# A nanobody interface with ATPase inhibitor subunit zeta

## The starting design

The starting design was a 122-residue nanobody modelled against a largely helical surface of ATPase inhibitor subunit zeta from Inquilinus. All structures and effects on binding described here were computed, and none was tested experimentally.

Target sequence: MTSLDSRERAIEAAFQHDQETAFRIRTRRDRLLGFWAAELIGFAGAVADAYAADLVAEGVEQRQGSAIARKVRHDLAAHGVSLSAHRLGRKIDALERLARQQVMDESGALAKE

Starting binder sequence: EVQLQASGGGLVQAGGSLRLSCAASGSSIDLYAMAWYRQSPGKERELVAKSLDDVTNYADSVKGRFTISNDAAKNTVDLQMNSLKPEDTAVYYCNAKRSRIYLLSSPGGDVWGQGTQVTVSS

Co-folded model of the target and the binder:
Amino acid sequence: MTSLDSRERAIEAAFQHDQETAFRIRTRRDRLLGFWAAELIGFAGAVADAYAADLVAEGVEQRQGSAIARKVRHDLAAHGVSLSAHRLGRKIDALERLARQQVMDESGALAKE
Amino acid sequence: EVQLQASGGGLVQAGGSLRLSCAASGSSIDLYAMAWYRQSPGKERELVAKSLDDVTNYADSVKGRFTISNDAAKNTVDLQMNSLKPEDTAVYYCNAKRSRIYLLSSPGGDVWGQGTQVTVSS
Repeated sequence: MTSLDSRERAIEAAFQHDQETAFRIRTRRDRLLGFWAAELIGFAGAVADAYAADLVAEGVEQRQGSAIARKVRHDLAAHGVSLSAHRLGRKIDALERLARQQVMDESGALAKE
Repeated sequence: EVQLQASGGGLVQAGGSLRLSCAASGSSIDLYAMAWYRQSPGKERELVAKSLDDVTNYADSVKGRFTISNDAAKNTVDLQMNSLKPEDTAVYYCNAKRSRIYLLSSPGGDVWGQGTQVTVSS
């Protein structure tokens, strides 16, 4: 009796875990983007929290990063913060790298034990 | 536990220039939204310029004349002030607010440097 069925189940479990991790990273990235934009605009406290939460919700709904970038760029411009689409894109990429680091650190801490 | 030391103030003629410097110690300025404020006698302290990740925002009264810049290697935040007007006369303060995107520690309150006097004579 081979363990080919066990290998197939392990591959599927790893794939599902990877999808969950990717979702956590994207969600974290959008929350960080929201806080970053809120800080530039001057939102604080509950207003900043609401802005970031709205951005996360839009990202989940739309499933496209370009929609989030357009919204953030529009909101920044409405508050006197001018930023090219290219520079915002670089910032989103940097925040994704930061989000990945934070999510992986959290997963490593939870995996101990 | 960032500590801020502002310097570079002085007396200057209208139309002149000054460069203010805010030296930070105890932590990297990269973790903070950095800002310059000013306060004239009898008025409330007002935002002049702020910088987060080299994205900047300015008060309307100083746009085109003032430039905020970060130097991570020196751990300083400078304010270049050109075309100075008597209305720019104030005590200038630098400010640091921990950015929430760096979740390595709990956000604290604002940190303020001591003021540096800028006087613009007509």

Residues were numbered sequentially along each chain, not by an antibody convention. The binder engaged through its CDR2 and CDR3 loops. In CDR2, Leu52 and Val55 lay against target Trp36 and Leu40, while Lys50 hydrogen-bonded to the backbone of target Glu39 and Leu40. Binder Asp53 reached target Trp36 and Lys91, and the backbone of binder Asp54 bonded to target Arg87.

In CDR3, Ser99 and the backbone of Arg100 hydrogen-bonded to target Glu39, and the arginine also paired with target Asp49. Binder Ile101 covered target Leu32 and Trp36, and binder Tyr102 rested on target Leu98.

Each candidate was built from, and compared with, the best design up to that point, termed the reference.

## CDR2 beside target Trp36 and Lys91

The first candidate carried D53A+S99G+L103D, and its predicted affinity fell. Binder Asp53 had hydrogen-bonded to target Trp36 and formed a salt bridge with Lys91, binder Ser99 had bonded to target Glu39, and binder Leu103 had only grazed the target. No reliable pose emerged. Removing polar partners may have been costly, but the substitutions could not be judged separately.

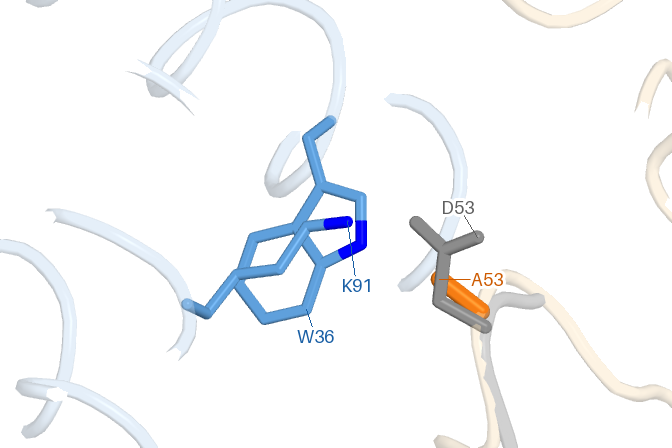
D53A laid onto the reference pose beside target Trp36 and Lys91, with the old side chain gray, the new one orange and target residues blue. The close-ups each come from a single predicted structure, whose polar contacts are dashed; the text goes by what most predictions agree on, which may be fewer bonds.

Grafting D53Y onto the reference loosened its predicted grip. Tyrosine could not keep the salt bridge to target Lys91, and its ring may have been too bulky beside target Trp36, although the candidate could not be placed well enough to tell.

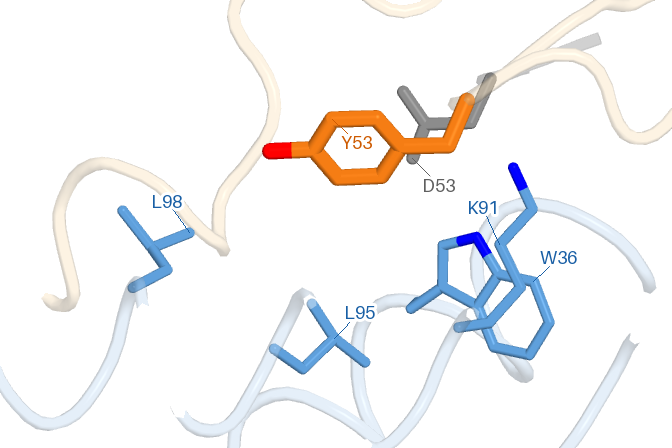
D53Y with target Trp36, Lys91, Leu95 and Leu98.

For D53Q, computed affinity showed a large improvement over the reference. Binder Gln53 gave up the salt bridge but hydrogen-bonded to target Lys91 through both side chain and backbone, and lay against target Trp36. Elsewhere, binder Asn57 gained a bond to the backbone of target Leu40, and binder Ile101 reached target Leu98. A negative charge was evidently dispensable, and the longer, neutral amide may have let both loops settle better. This candidate became the reference.

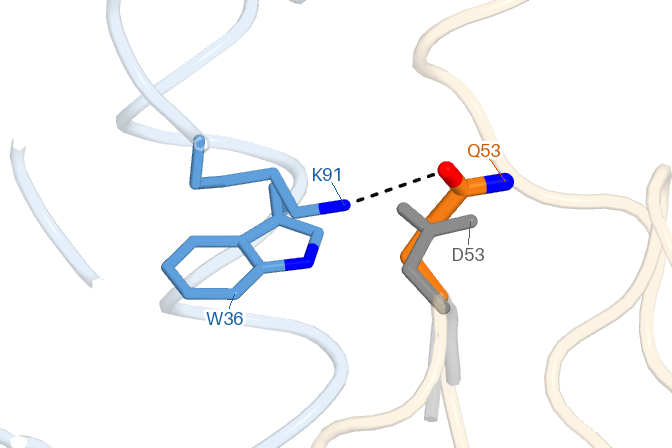
D53Q with target Trp36 and Lys91.

## Contacts around target Leu98 and Glu39

The modelled interaction of the Y102W candidate gained strength over the reference. Tryptophan rested on target Leu98, as tyrosine had. Binder Leu103 took up the contact with target Leu32 that binder Ile101 lost, and binder Lys63 bonded to the backbone of target Gly80. The benefit could have come from the broader ring or from these adjustments. Y102W was carried forward with D53Q.

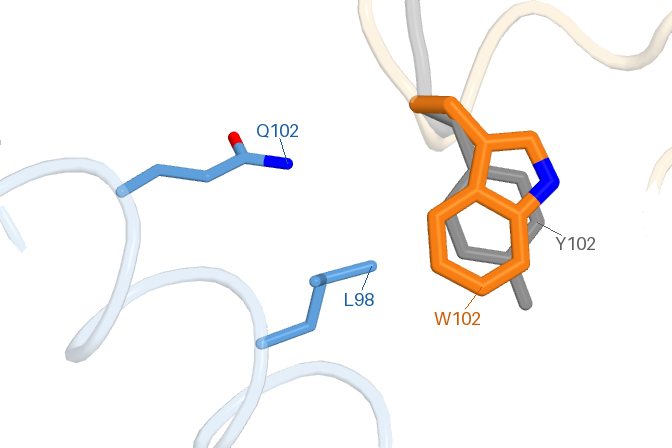
Y102W with target Leu98 and Gln102.

The binder was next modified through K50H+D54E+L103Y, and its expected affinity fell sharply. In the reference, binder Lys50 bonded to the backbone of target Glu39, the backbone of binder Asp54 bonded to target Arg87, and binder Leu103 sat among target Arg28, Leu32, Phe35 and Gln102. The candidate had no well-defined placement. Histidine's shorter reach or tyrosine's bulk might have been responsible, but neither was tested alone.

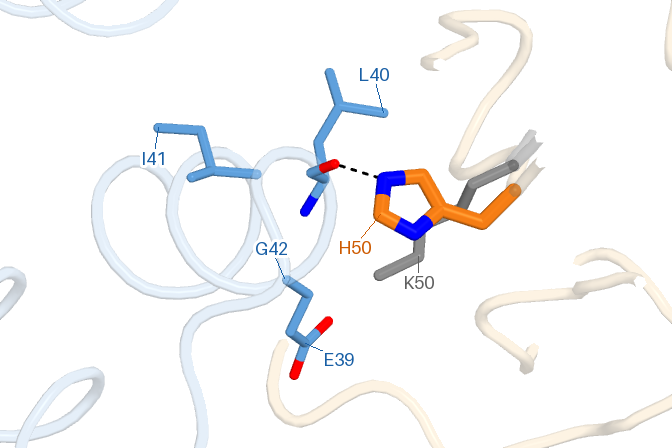
K50H with target Glu39, Leu40, Ile41 and Gly42.

Introducing I101V into the reference greatly loosened its modelled hold. Binder Ile101 had touched target Trp36 and Leu98 and made a backbone hydrogen bond to target Gln102. Valine is only one carbon smaller, yet no dependable complex resulted, suggesting that this version of the loop was sensitive to small changes in packing.

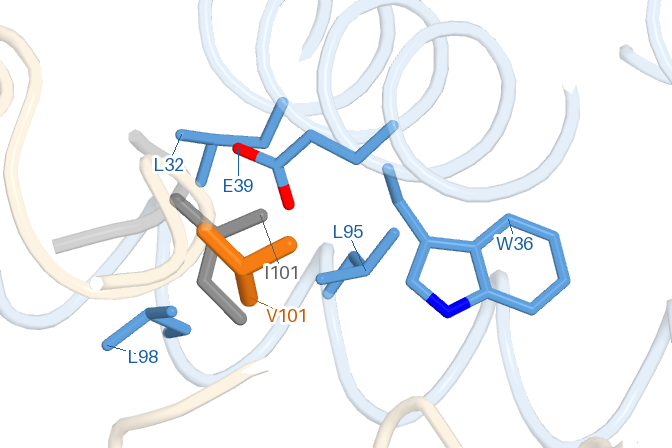
I101V with target Leu32, Trp36, Glu39, Leu95 and Leu98.

With S99D, predicted affinity showed a steep decline from the reference. The hydroxyl of binder Ser99 had hydrogen-bonded to target Glu39. The new contacts were unresolved, but repulsion between neighbouring carboxylates was a plausible cause.

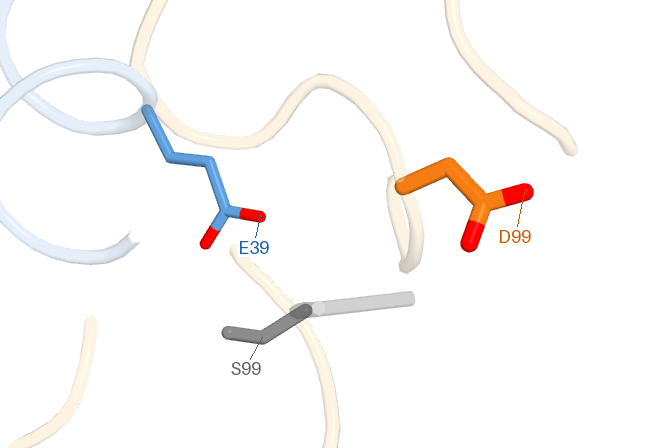
S99D laid onto the reference pose beside target Glu39.

## CDR2 around target Leu40

The interaction computed for the N57I candidate lost strength against the reference. Binder Asn57 had bonded to the backbone of target Leu40 and touched target Val81. Isoleucine contacted both residues but could not supply the hydrogen bond, and the bond from binder Lys63 to target Gly80 also disappeared. Nonpolar contact apparently did not repay these losses.

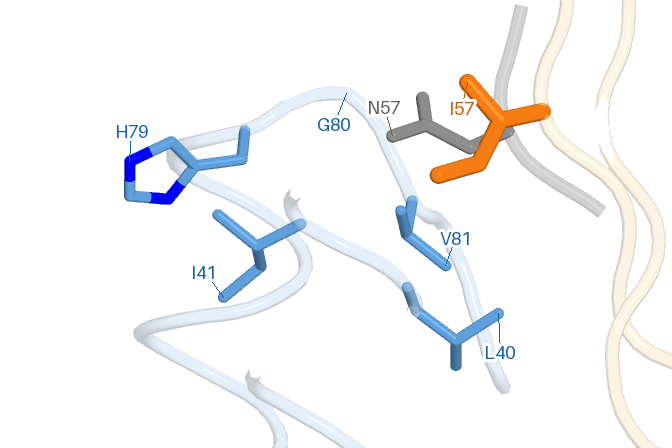
N57I with target Leu40, Ile41, His79, Gly80 and Val81.

When the binder was altered through L52H+T56P+S99Y, its predicted affinity dropped markedly. Binder Leu52 had nestled against target Trp36, Glu39 and Leu40, binder Thr56 had brushed target Val81, and binder Ser99 had bonded to target Glu39. No trustworthy pose was found. Added polarity at 52, a constrained backbone at 56 and bulk at 99 could each have contributed.

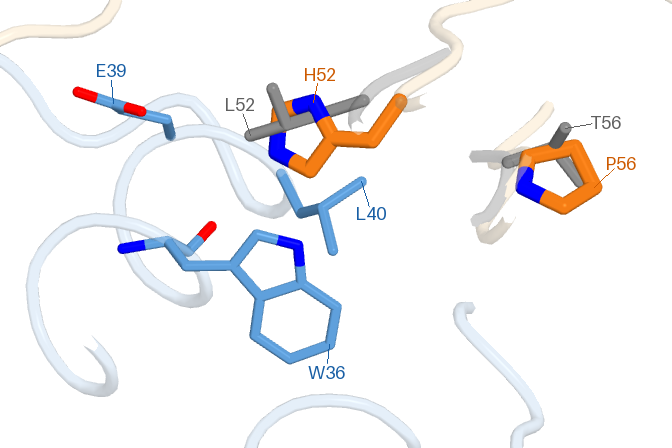
L52H+T56P laid onto the reference pose beside target Trp36, Glu39 and Leu40.

Placing L52R alone on the reference severely weakened its expected grip. Although arginine might in principle have paired with target Glu39, the candidate found no settled position. A long, charged side chain probably suited the nonpolar faces of target Trp36 and Leu40 less well than leucine had.

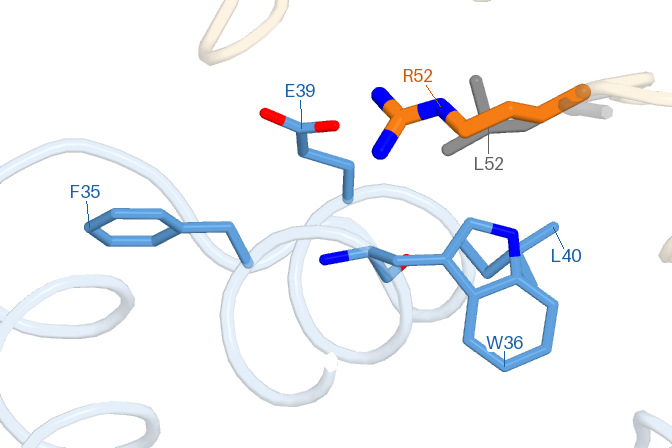
L52R laid onto the reference pose beside target Phe35, Trp36, Glu39 and Leu40.

For V55I, modelled affinity declined from the reference. Isoleucine met the same target residues as valine, namely Trp36, Leu40 and Leu83, so the contacts did not explain the loss. Valine may already have filled the available space.

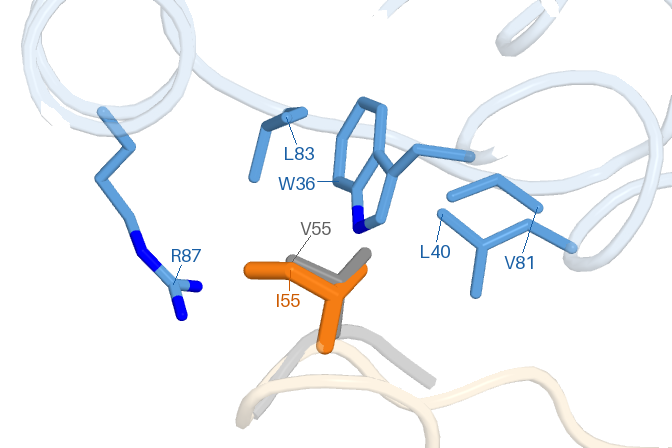
V55I with target Trp36, Leu40, Val81, Leu83 and Arg87.

## The aromatic surface at target Phe35 and Trp36

The predicted interaction of the R100W candidate was far weaker than that of the reference. Binder Arg100 had combined contact with target Phe35, a backbone bond to target Glu39 and a salt bridge with target Asp49. Tryptophan offered an aromatic surface but no charge, and its placement remained uncertain. Loss of the ion pair was a likely contributor.

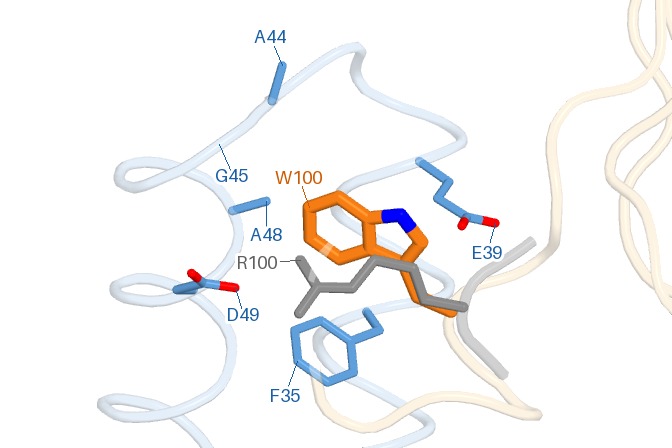
R100W with nearby target residues, including Phe35, Glu39 and Asp49.

The binder was then changed through I101V+L103T+G109P, and its computed affinity fell steeply. The first two substitutions shortened binder side chains that had packed against the target helices, whereas binder Gly109 had made no lasting contact. No credible pose was obtained. I101V had already been damaging on this reference, so the roles of the other substitutions remained unknown.

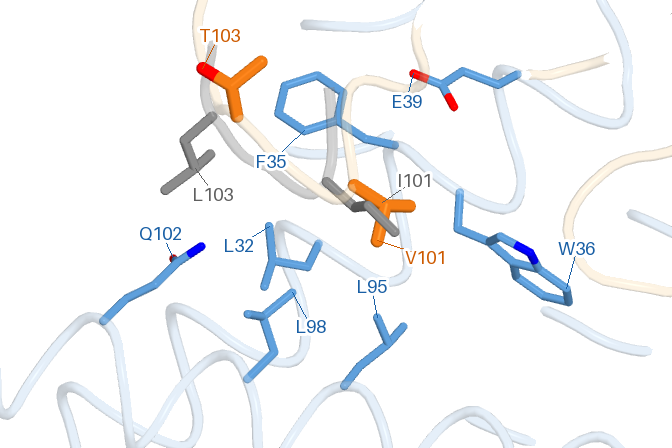
I101V+L103T with nearby target residues, including Leu32, Phe35, Trp36, Leu98 and Gln102.

Grafting L52I onto the reference loosened its predicted hold. Isoleucine retained the contacts with target Trp36, Glu39 and Leu40 and even added a backbone hydrogen bond to that tryptophan. The contacts therefore gave no explanation, though branching closer to the backbone may have fitted less comfortably.

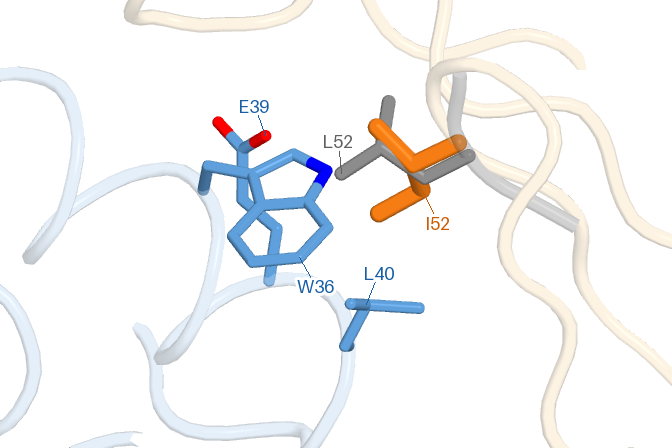
L52I with target Trp36, Glu39 and Leu40.

For A33V+I101V+W102Y, expected affinity improved over the reference. In CDR1, binder Val33 touched target Glu39, where alanine had made no persistent contact. Binder Val101 lay on target Phe35 and Trp36, giving up isoleucine's contacts with target Leu98 and Gln102, while the restored binder Tyr102 stayed on target Leu98.

Binder Asp54 also gained a salt bridge with target Arg87, binder Asn57 bonded to the backbone of target His79, and binder Leu104 met target Gln102. In exchange, binder Leu52, Gln53 and Lys63 lost their respective contacts with target Leu40, Trp36 and Gly80. No single substitution could be credited, but the contrast with I101V alone suggested that its effect depended on position 33, position 102 or both. This candidate became the reference.

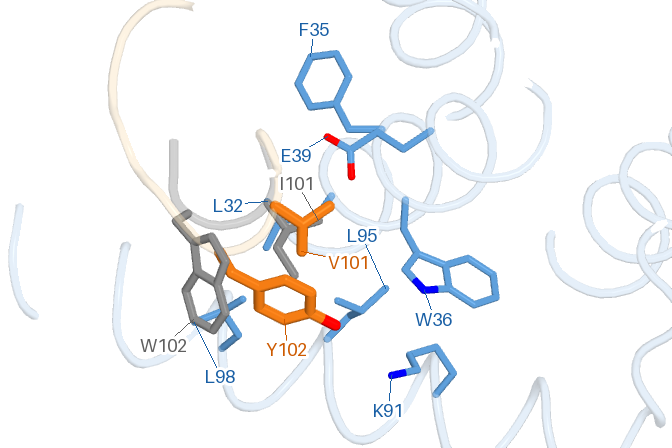
I101V+W102Y with nearby target residues, including Phe35, Trp36, Glu39 and Leu98.

## The helical face from target Arg87 to Gln102

The modelled interaction of the Y102T candidate lost much of the reference's strength. Binder Tyr102 had rested on target Leu98, whereas threonine made no sustained contact. Binder Leu52 regained target Leu40, but the salt bridge from binder Asp54 to target Arg87 was lost. Threonine was probably too short to reach the surface that either aromatic residue had covered.

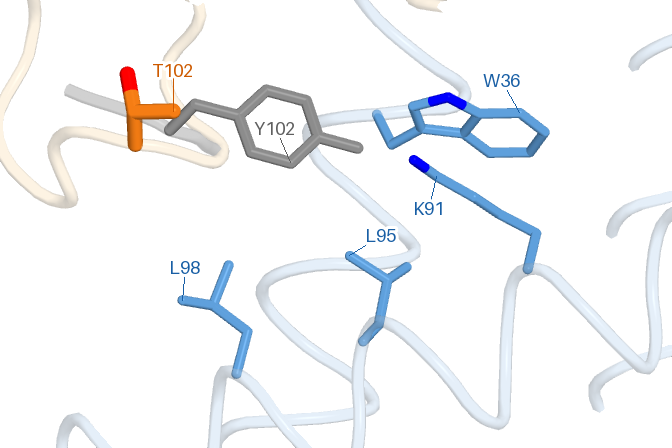
Y102T with target Trp36, Lys91, Leu95 and Leu98.

Modification through V33E+D54A+L104V sharply lowered the binder's predicted affinity. It put a negative charge where binder Val33 had touched target Glu39, removed the carboxylate paired with target Arg87, and shortened the side chain that had met target Gln102. Each change was plausibly harmful, but no clear pose emerged and their effects could not be separated.

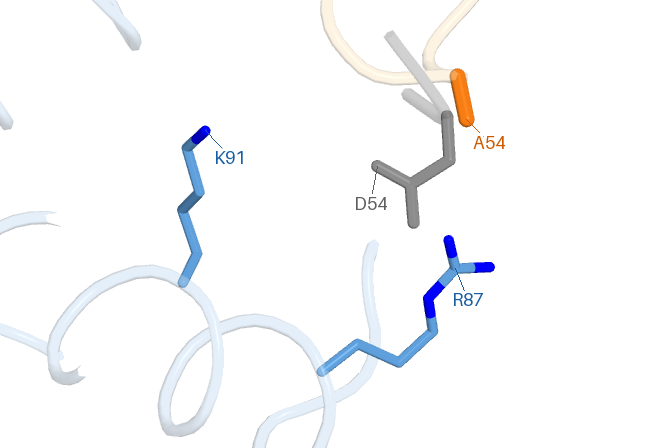
D54A with target Arg87 and Lys91.

## The complete interface

The best design overall carried A33V+D53Q+I101V, with position 102 returned to its original tyrosine. Its modelled interface was well defined, and it was predicted to bind far better than the starting design.

Final binder sequence: EVQLQASGGGLVQAGGSLRLSCAASGSSIDLYVMAWYRQSPGKERELVAKSLQDVTNYADSVKGRFTISNDAAKNTVDLQMNSLKPEDTAVYYCNAKRSRVYLLSSPGGDVWGQGTQVTVSS

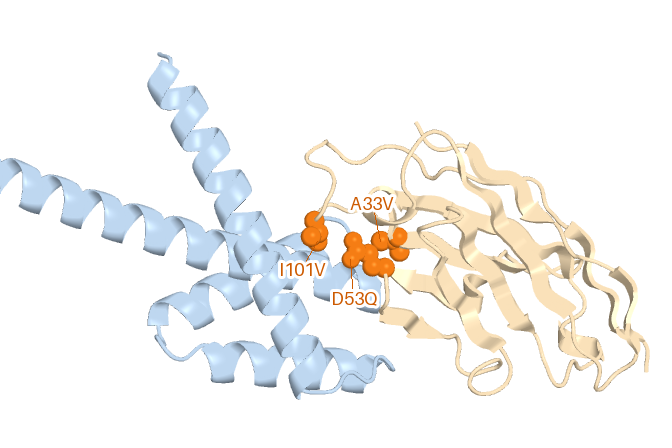
The whole final complex, with the target pale blue, the binder pale orange and side chains that differ from the start shown as orange spheres.

The predictions favored closely fitted nonpolar side chains over target Phe35, Trp36 and Leu40, supplied by binder Leu52, Val55 and residue 101, together with an aromatic residue at binder position 102 against target Leu98. Valine at 101 was favored only in combination with binder Val33 and Tyr102; alongside Ala33 and Trp102, isoleucine was much better.

Around this core, they favored glutamine at binder position 53, the small hydroxyl of binder Ser99 beside target Glu39, and hydrogen bonds from binder Lys50 and Asn57 to the target backbone. Complementary charges joined binder Arg100 to target Asp49 and binder Asp54 to target Arg87.

Among binder substitutions, the predictions disfavored an acid at 99, arginine at 52, tyrosine at 53, tryptophan at 100, isoleucine at 57 and a short side chain such as threonine at 102. Even conservative changes to isoleucine at 52 or 55 lowered predicted affinity, suggesting that this surface selected for side-chain shape as well as hydrophobicity.